# Designing a minibinder for a Pleurotus peptidase A2 domain-containing protein

The target is a peptidase A2 domain-containing protein from Pleurotus.

Target sequence: MSPPPQDGSFTYTDGGQKFKAVFVIGETRFKFIGSFGELAATIDYPAVLSYDDVSQLRGKDIPFEVDVGIKSVTIRIRDGPTIVADTGADVSPESMLGGIGYWIDEPR

Starting binder: MEKKFDIEFEFKKEDGHKFLSYKFSGDISEELRDLVEEYLVEFLKKFGKNGDVKVSFTSPSPTSFFEEFIDFLEEFLEEEKKKKKKKKKN

The predicted pose of the binder on its target:
């Protein structure tokens, strides 16, 4: 039985060179950190994580793909988790994007 | 106007973490994107020792784009090896 989707946040960091998606599950704060182009403004967006097990929220050098939609940005991480950020506004739909990123975790 | 099929990618290492970002432009299929992504991941295992890199590659040929890109990257890697050998010998 899969866990319910987890609400969280998505933002750019380091002057727009990186992104960070943050989700609190239980007593752990999980962060997915990566980079994809200069596509979004540096503001917080609501985001939702879909995953099968918290053991998926780990590792480094993890490929991901990005779909930029009219109202959302979707990050599909290799081997399962998906992050959907609600941009809610005019984000220019773009080409196929992707990269490599990593998870970190810390106590809440 | 002429159609072009582009990839831009940037690789860098910061604080012991590898970052790759890539962007495709043109009417590139998801199948081609998956092939190129998989190759880039393997390429970066070999190349990541050489530091940060930013590359743009363009081809007007959608049917041979992947093969042309692979040839481009392998030539790029070979030129970097030659530069390293020359520096060490000099």
């Amino acid at each position: 039985m899969s866990p319910p989707p987890q609400d969280g946040s998505f933002t750019y960091t380091d002057g727009g060179q990186k992104f960070k998606a943050v989700f609190v599950i239980g007593e752990t704060r999980f962060k997915f950190i990566g980079s994809f182009g200069e596509l979004a403004a540096t503001i917080d967006y609501p985001a939702v994580l879909s995953y099968d097990d918290v053991s998926q929220l780990r590792g480094k050098d993890i490929p991901f793909e990005v779909d930029v939609g009219i109202k959302s940005v979707t990050i599909r991480i290799r081997d399962g988790p998906t992050i959907v950020a609600d941009t809610g506004a005019d984000v220019s739909p773009e080409s196929m994007l992707g990269g490599i990123g990593y998870w970190i975790d810390e106590p809440r | 106007m002429e159609k072009k099929f582009d990839i831009e990618f940037e690789f860098k290492k910061e604080d012991g973490h590898k970052f790759l970002s890539y962007k495709f432009s043109g009417d590139i299929s998801e199948e081609l994107r998956d092939l190129v992504e998989e190759y880039l991941v393997e390429f970066l295992k070999k190349f990541g020792k050489n530091g940060d890199v930013k590359v743009s590659f363009t081809s007007p040929s959608p049917t041979s784009f992947f093969e042309e890109f692979i040839d481009f990257l392998e030539e790029f890697l070979e030129e970097e090896k030659k530069k390293k050998k020359k520096k060490k010998k000099n």

All structures and changes in binding here come from computation, not experiment.

## Phe19Ile + Leu44His + Phe66Leu

In the starting binder, Phe19 lies against target Lys18, Ile33, Gly34 and Tyr102. Binder Leu44 grazes target Ile100, and binder Phe66 has no steady contact. What do these swaps do?

Predicted binding improves, and this design becomes the reference, the base for further swaps. Ile19 keeps its predecessor's partners except Ile33. From the first helix, His44 meets target Ile100 and hydrogen-bonds to target Asp61, a polar match that may explain the gain, though no swap is isolated.

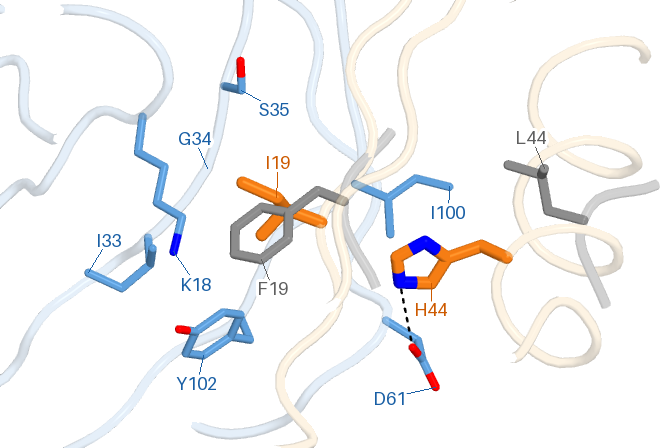
Phe19Ile and Leu44His (old side chains gray, new orange) with target Lys18, Asp61, Ile100 and Tyr102 (blue). The close-ups each come from a single predicted structure, whose polar contacts are dashed; some don't hold up in repeat predictions, and the text doesn't count them.

## Ile19Thr + Leu20Phe + Ser21Ile

Along the binder's second strand, Ile19 touches target Lys18, Gly34 and Tyr102, Leu20 pairs backbones with target Ile100, and Ser21 meets target Ser35 and Phe36. How does this step rank?

Far lower, with no reliable bound arrangement. Lost hydrophobic contact at 19 or crowding beside it could be responsible.

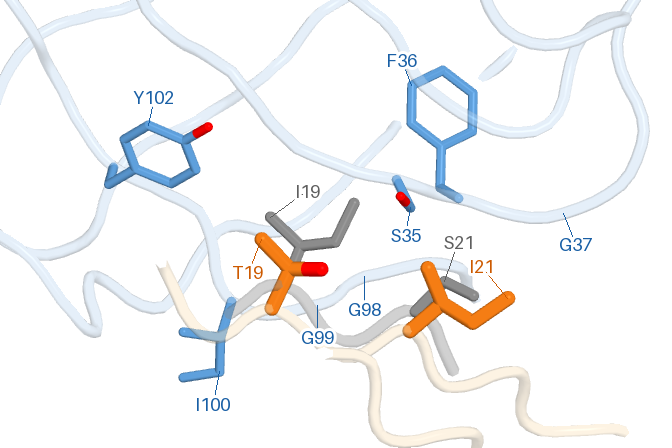
Ile19Thr and Ser21Ile with target Ser35, Phe36 and Tyr102.

## Phe5Thr + Leu20Thr + Leu32Val

Of these binder residues, only Leu20 has a steady partner, target Ile100. What happens when each shrinks?

Predicted binding is essentially unchanged, and the reference stays. Thr20 keeps the backbone bond and packing, perhaps because threonine suits strands, while binder Glu37 leaves target Pro63.

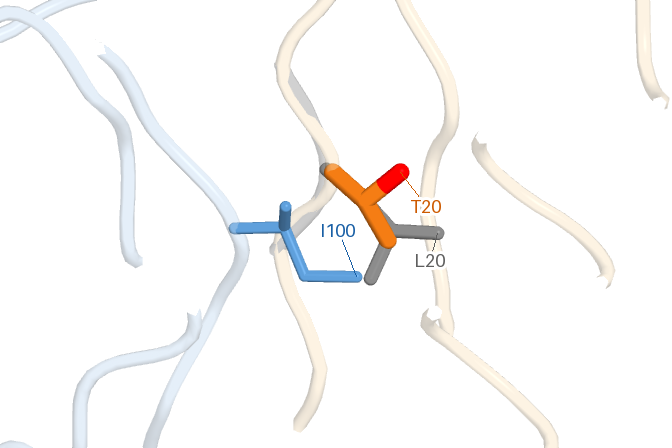
Leu20Thr with target Ile100.

## Lys12Arg + Lys18Ile + Leu20Ile

Binder Lys12, on the first strand, hydrogen-bonds to target Gln17. Binder Lys18 skims target Asp61, Ile100 and Tyr102, and binder Leu20 rests on target Ile100. How does the model respond?

The modelled interaction gets much weaker. Arg12 and Ile20 keep their partners, but binder Val41 loses target Pro63 and binder His44 loses target Ile100, suggesting a displaced helix.

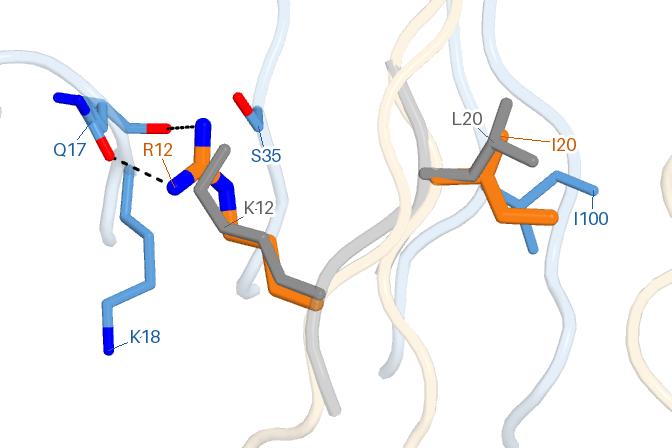
Leu20Ile and Lys12Arg with target Gln17 and Ile100.

## Glu10Ser + Lys12Tyr + His44Met

Binder Glu10 brushes target Gln17, binder Lys12 hydrogen-bonds to it, and binder His44 bonds to target Asp61. Where does this variant land?

Far below the reference, without a convincing placement. Methionine cannot reproduce histidine's hydrogen bond, which may contribute.

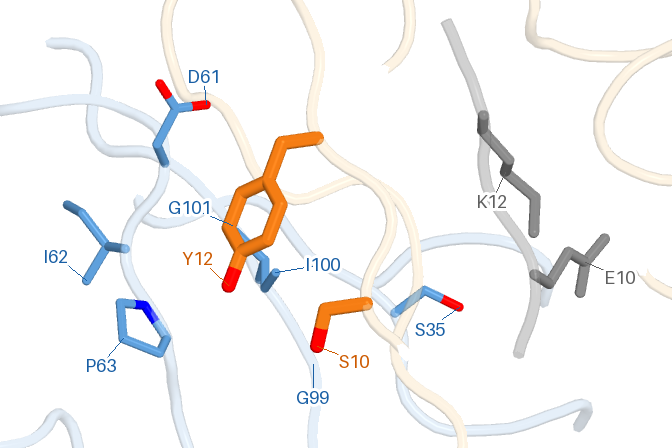
Lys12Tyr and Glu10Ser overlaid on the reference pose, with target Ser35, Asp61 and Ile100.

## His17Ile + Lys18Tyr + Lys23Thr

On the binder's second strand, His17 leans on target Tyr102, Lys18 makes only glancing contacts, and Lys23 meets target Ser95 and Leu97. What follows?

Predicted binding drops sharply, and the complex is uncertain. Removing histidine's ring from beside the target tyrosine is one possible cause.

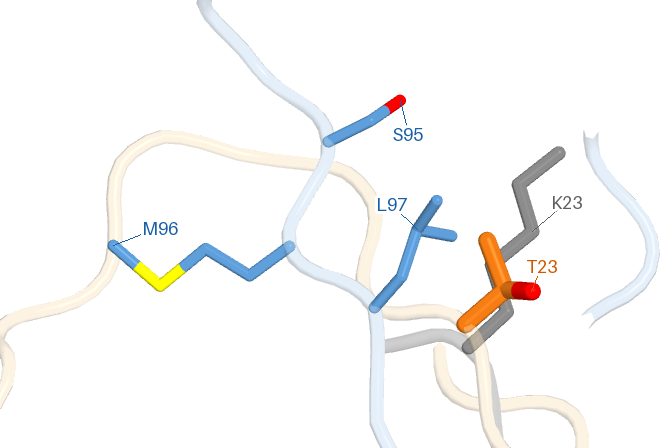
Lys23Thr with target Ser95, Met96 and Leu97.

## Leu20Phe + Glu37Ile + Leu40Met

Binder Leu20 and, faintly, Leu40 touch target Ile100. Glu37, on the binder's first helix, meets target Pro63 and forms a salt bridge with target Arg78, near the target's like-charged Glu65. How do the swaps fare?

The design ranks much lower. Phe20 retains the pairing, but Ile37 hardly reaches the target, Met40 has no steady contact, and binder Arg33 loses its hydrogen bond to target Leu97. The missing salt bridge plausibly matters.

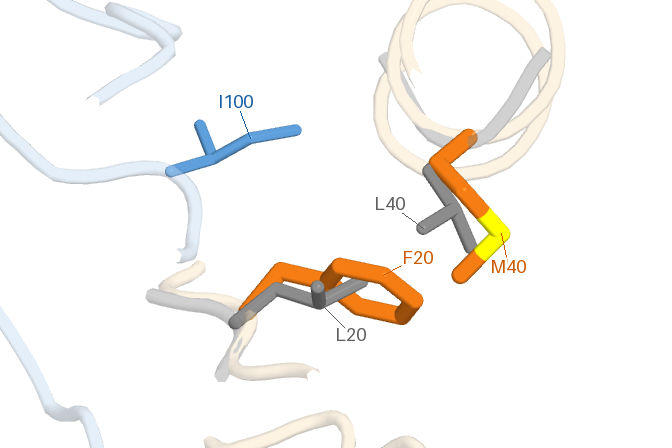
Leu20Phe and Leu40Met with target Ile100.

## Lys23Arg + Arg33Tyr + Glu37Lys

Binder Lys23 touches target Ser95 and Leu97, while binder Arg33 and Glu37 pair with the opposite charges of target Glu65 and Arg78. What does this step bring?

A far weaker modelled interaction, with no dependable geometry. Tyrosine removes a charge and lysine reverses one, probably spoiling the electrostatic match.

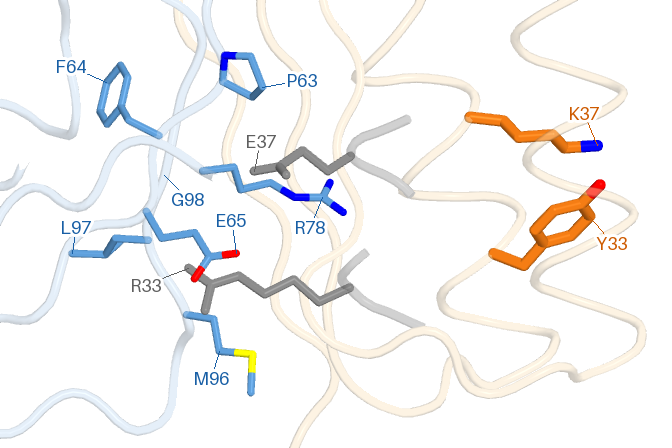
Arg33Tyr and Glu37Lys overlaid on the reference pose, with target Glu65 and Arg78.

## Lys18Asn + Ile19Asp + Glu37Tyr

In the binder, Lys18 is peripheral, Ile19 covers target Lys18, Gly34 and Tyr102, and Glu37 bridges to target Arg78. Which way does the ranking move?

Steeply down, and the model finds no trustworthy fit. Burying aspartate and giving up the salt bridge could both be costly.

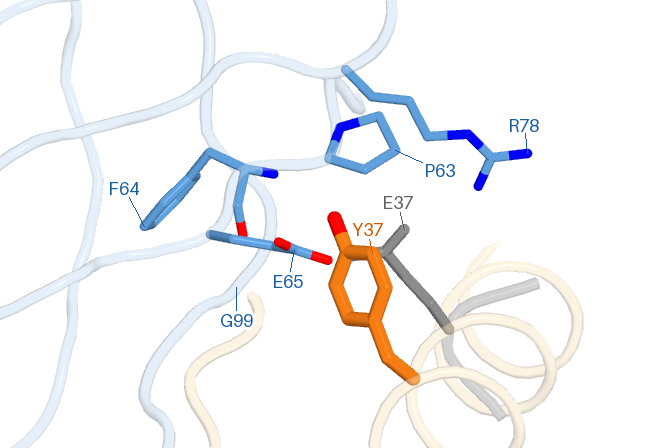
Glu37Tyr with target Pro63, Glu65 and Arg78.

## Leu20Phe + Ser25Thr + Glu37Ala

Binder Leu20 pairs with target Ile100, binder Ser25 grazes target Ser95, and binder Glu37 engages target Arg78. What is the effect?

Predicted binding is greatly reduced. Phe20 stays paired, and binder Gly26 gains a backbone bond to target Glu94. However, Ala37 cannot form a salt bridge, and binder Arg33 loses contacts with target Glu65 and Leu97, again suggesting a loosened helix.

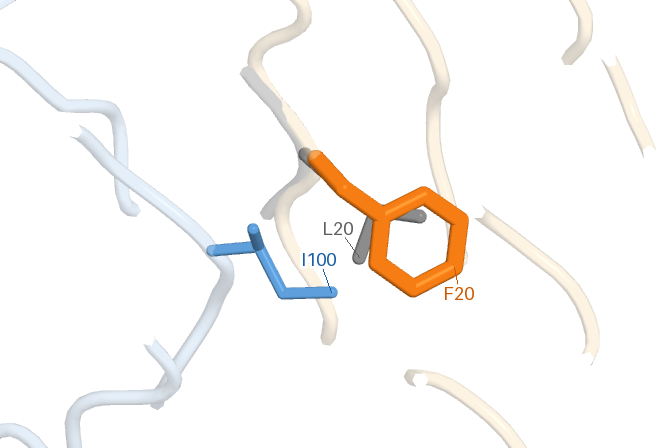
Leu20Phe with target Ile100.

## Ile19Leu + Tyr22Phe + Asp52Pro

Binder Ile19 sits against target Lys18, Gly34 and Tyr102, and binder Tyr22 lines target Leu97 to Gly99. Asp52, on the binder's third strand, lacks steady contact. How does the variant compare?

It ranks far lower and cannot be placed reliably. Contacts do not explain this, though proline may disrupt the binder's sheet.

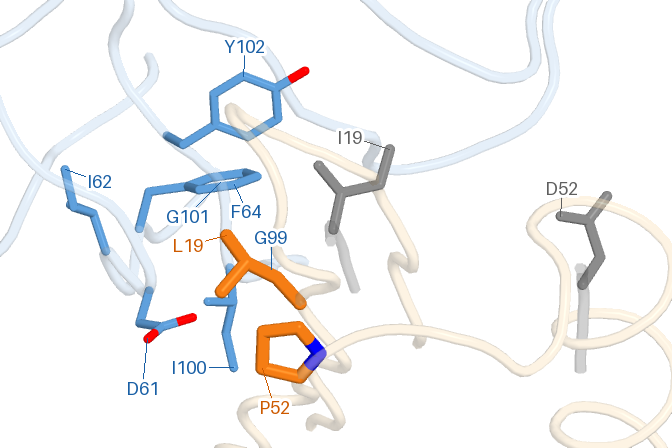
Ile19Leu and Asp52Pro overlaid on the reference pose, with target Asp61, Ile100 and Tyr102.

## Phe9Met + Leu20Thr + Glu38Asp

In the binder, Phe9 has no steady target contact, Leu20 pairs with target Ile100, and Glu38, on the first helix, just reaches target Arg78. What results?

The modelled interaction gets stronger, making this the new reference. Thr20 preserves the pairing, and the shorter Asp38 forms a salt bridge with target Arg78. That bridge is a likely contributor, although the swaps' effects cannot be separated.

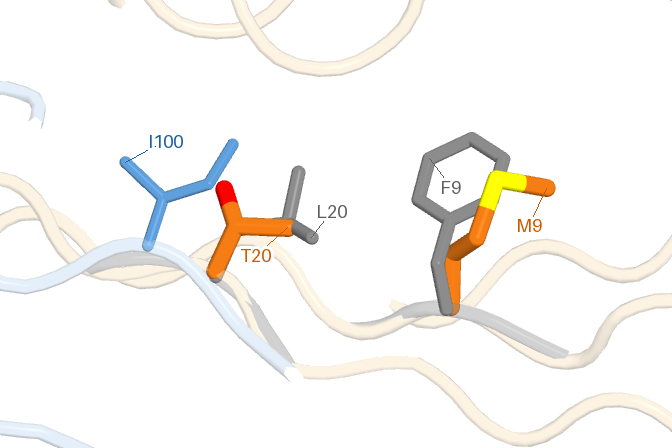
Leu20Thr and Phe9Met with target Ile100.

## Glu10Lys + Val41Ala + Ile70Lys

Binder Val41 nestles against target Pro63 and Ile100, while binder Glu10 and Ile70 lack steady contacts. How is predicted binding affected?

It falls greatly, leaving no credible complex. Alanine may underfill the hydrophobic patch, and Lys70 may destabilize the binder's fold.

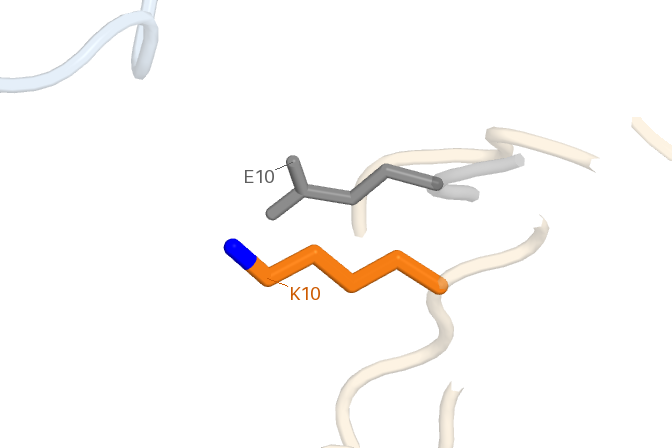
Glu10Lys overlaid on the reference pose, with no target residue near enough to draw.

## Lys12Glu + Glu37Arg + Asp38Lys

Binder Lys12 bonds to the backbone of target Gln17, and binder Glu37 and Asp38 both engage target Arg78. What does reversing their charges do?

The design ranks much lower, its placement unresolved. The new positive charges probably repel the target arginine.

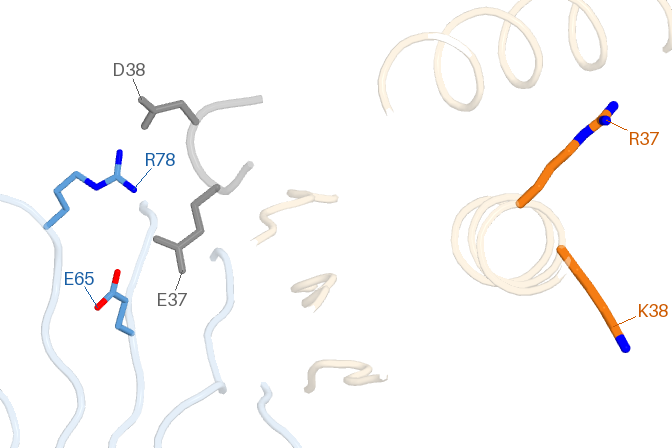
Glu37Arg and Asp38Lys overlaid on the reference pose, with target Glu65 and Arg78.

## Ser21Asn + Phe24Asn + Asp34Thr

Binder Ser21 touches target Ser35, binder Phe24 packs and pairs backbones with target Met96, and binder Asp34 lies near like-charged target Glu65. What is the net result?

Predicted binding is reduced. Asn21 hydrogen-bonds to target Ser35 and Thr34 removes the like charge, but Asn24 scarcely meets target Met96. Losing that packing and backbone bond seems to outweigh the gains.

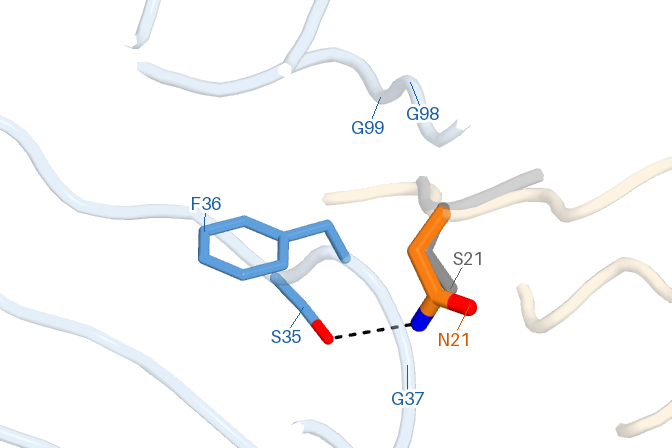
Ser21Asn with target Ser35 and Phe36.

## Ile19Arg + Arg33Lys + Glu37Met

Binder Ile19 contacts target Lys18, Gly34 and Tyr102, binder Arg33 bonds to the target backbone at Ser95 and Leu97, and binder Glu37 pairs with target Arg78. How does this combination do?

The modelled interaction weakens markedly, with no clear binding mode. Arg19 may repel target Lys18, lysine offers fewer hydrogen bonds than arginine, and methionine forfeits the salt bridge.

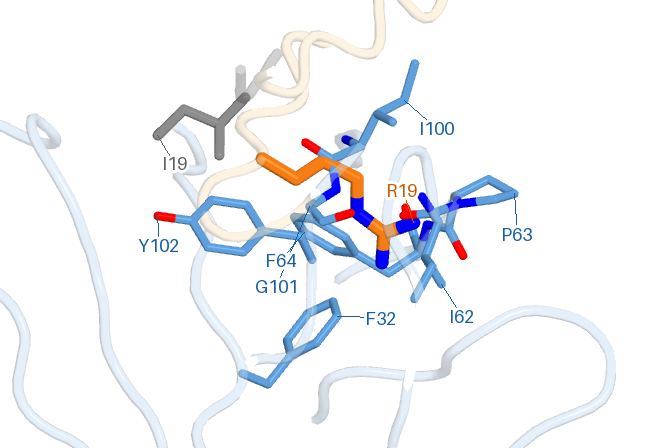
Ile19Arg overlaid on the reference pose, with target Phe32, Ile100 and Tyr102.

## What this target wants

The best design carries Phe19Ile + Leu44His + Phe66Leu and Phe9Met + Leu20Thr + Glu38Asp. It ranks far above the start, with a confidently predicted interface.

Final binder: MEKKFDIEMEFKKEDGHKITSYKFSGDISEELRDLVEDYLVEFHKKFGKNGDVKVSFTSPSPTSFLEEFIDFLEEFLEEEKKKKKKKKKN

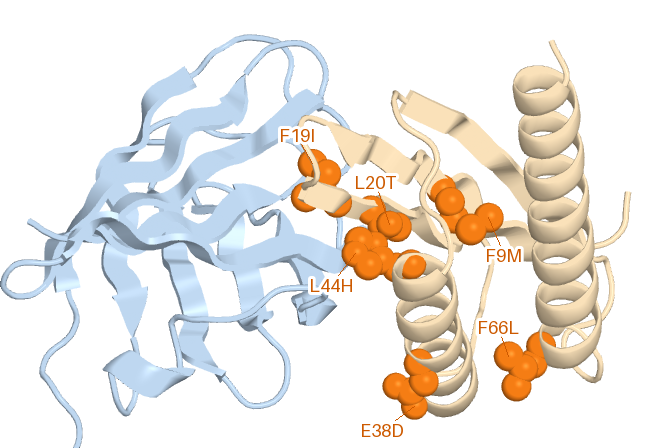
The final complex, with the target pale blue, the binder pale orange and changed side chains as orange spheres.

The predictions favor a binder strand whose positions 20, 22 and 24 pair backbones with target Ile100, Gly98 and Met96. Along that binder strand, they favor histidine at 17, hydrophobic isoleucine at 19, threonine or leucine at 20, and aromatic rings at 22 and 24.

On the binder's first helix, they favor arginine at 33 for the target backbone, acids at 37 and 38 for target Arg78, valine at 41 for target Pro63 and Ile100, and histidine at 44 for target Asp61.

They disfavor polar or charged residues at binder position 19, phenylalanine at 20, lost packing at 24 or 41, and removal of the acid at 37. Because the swaps come in groups, each single-position preference remains an inference.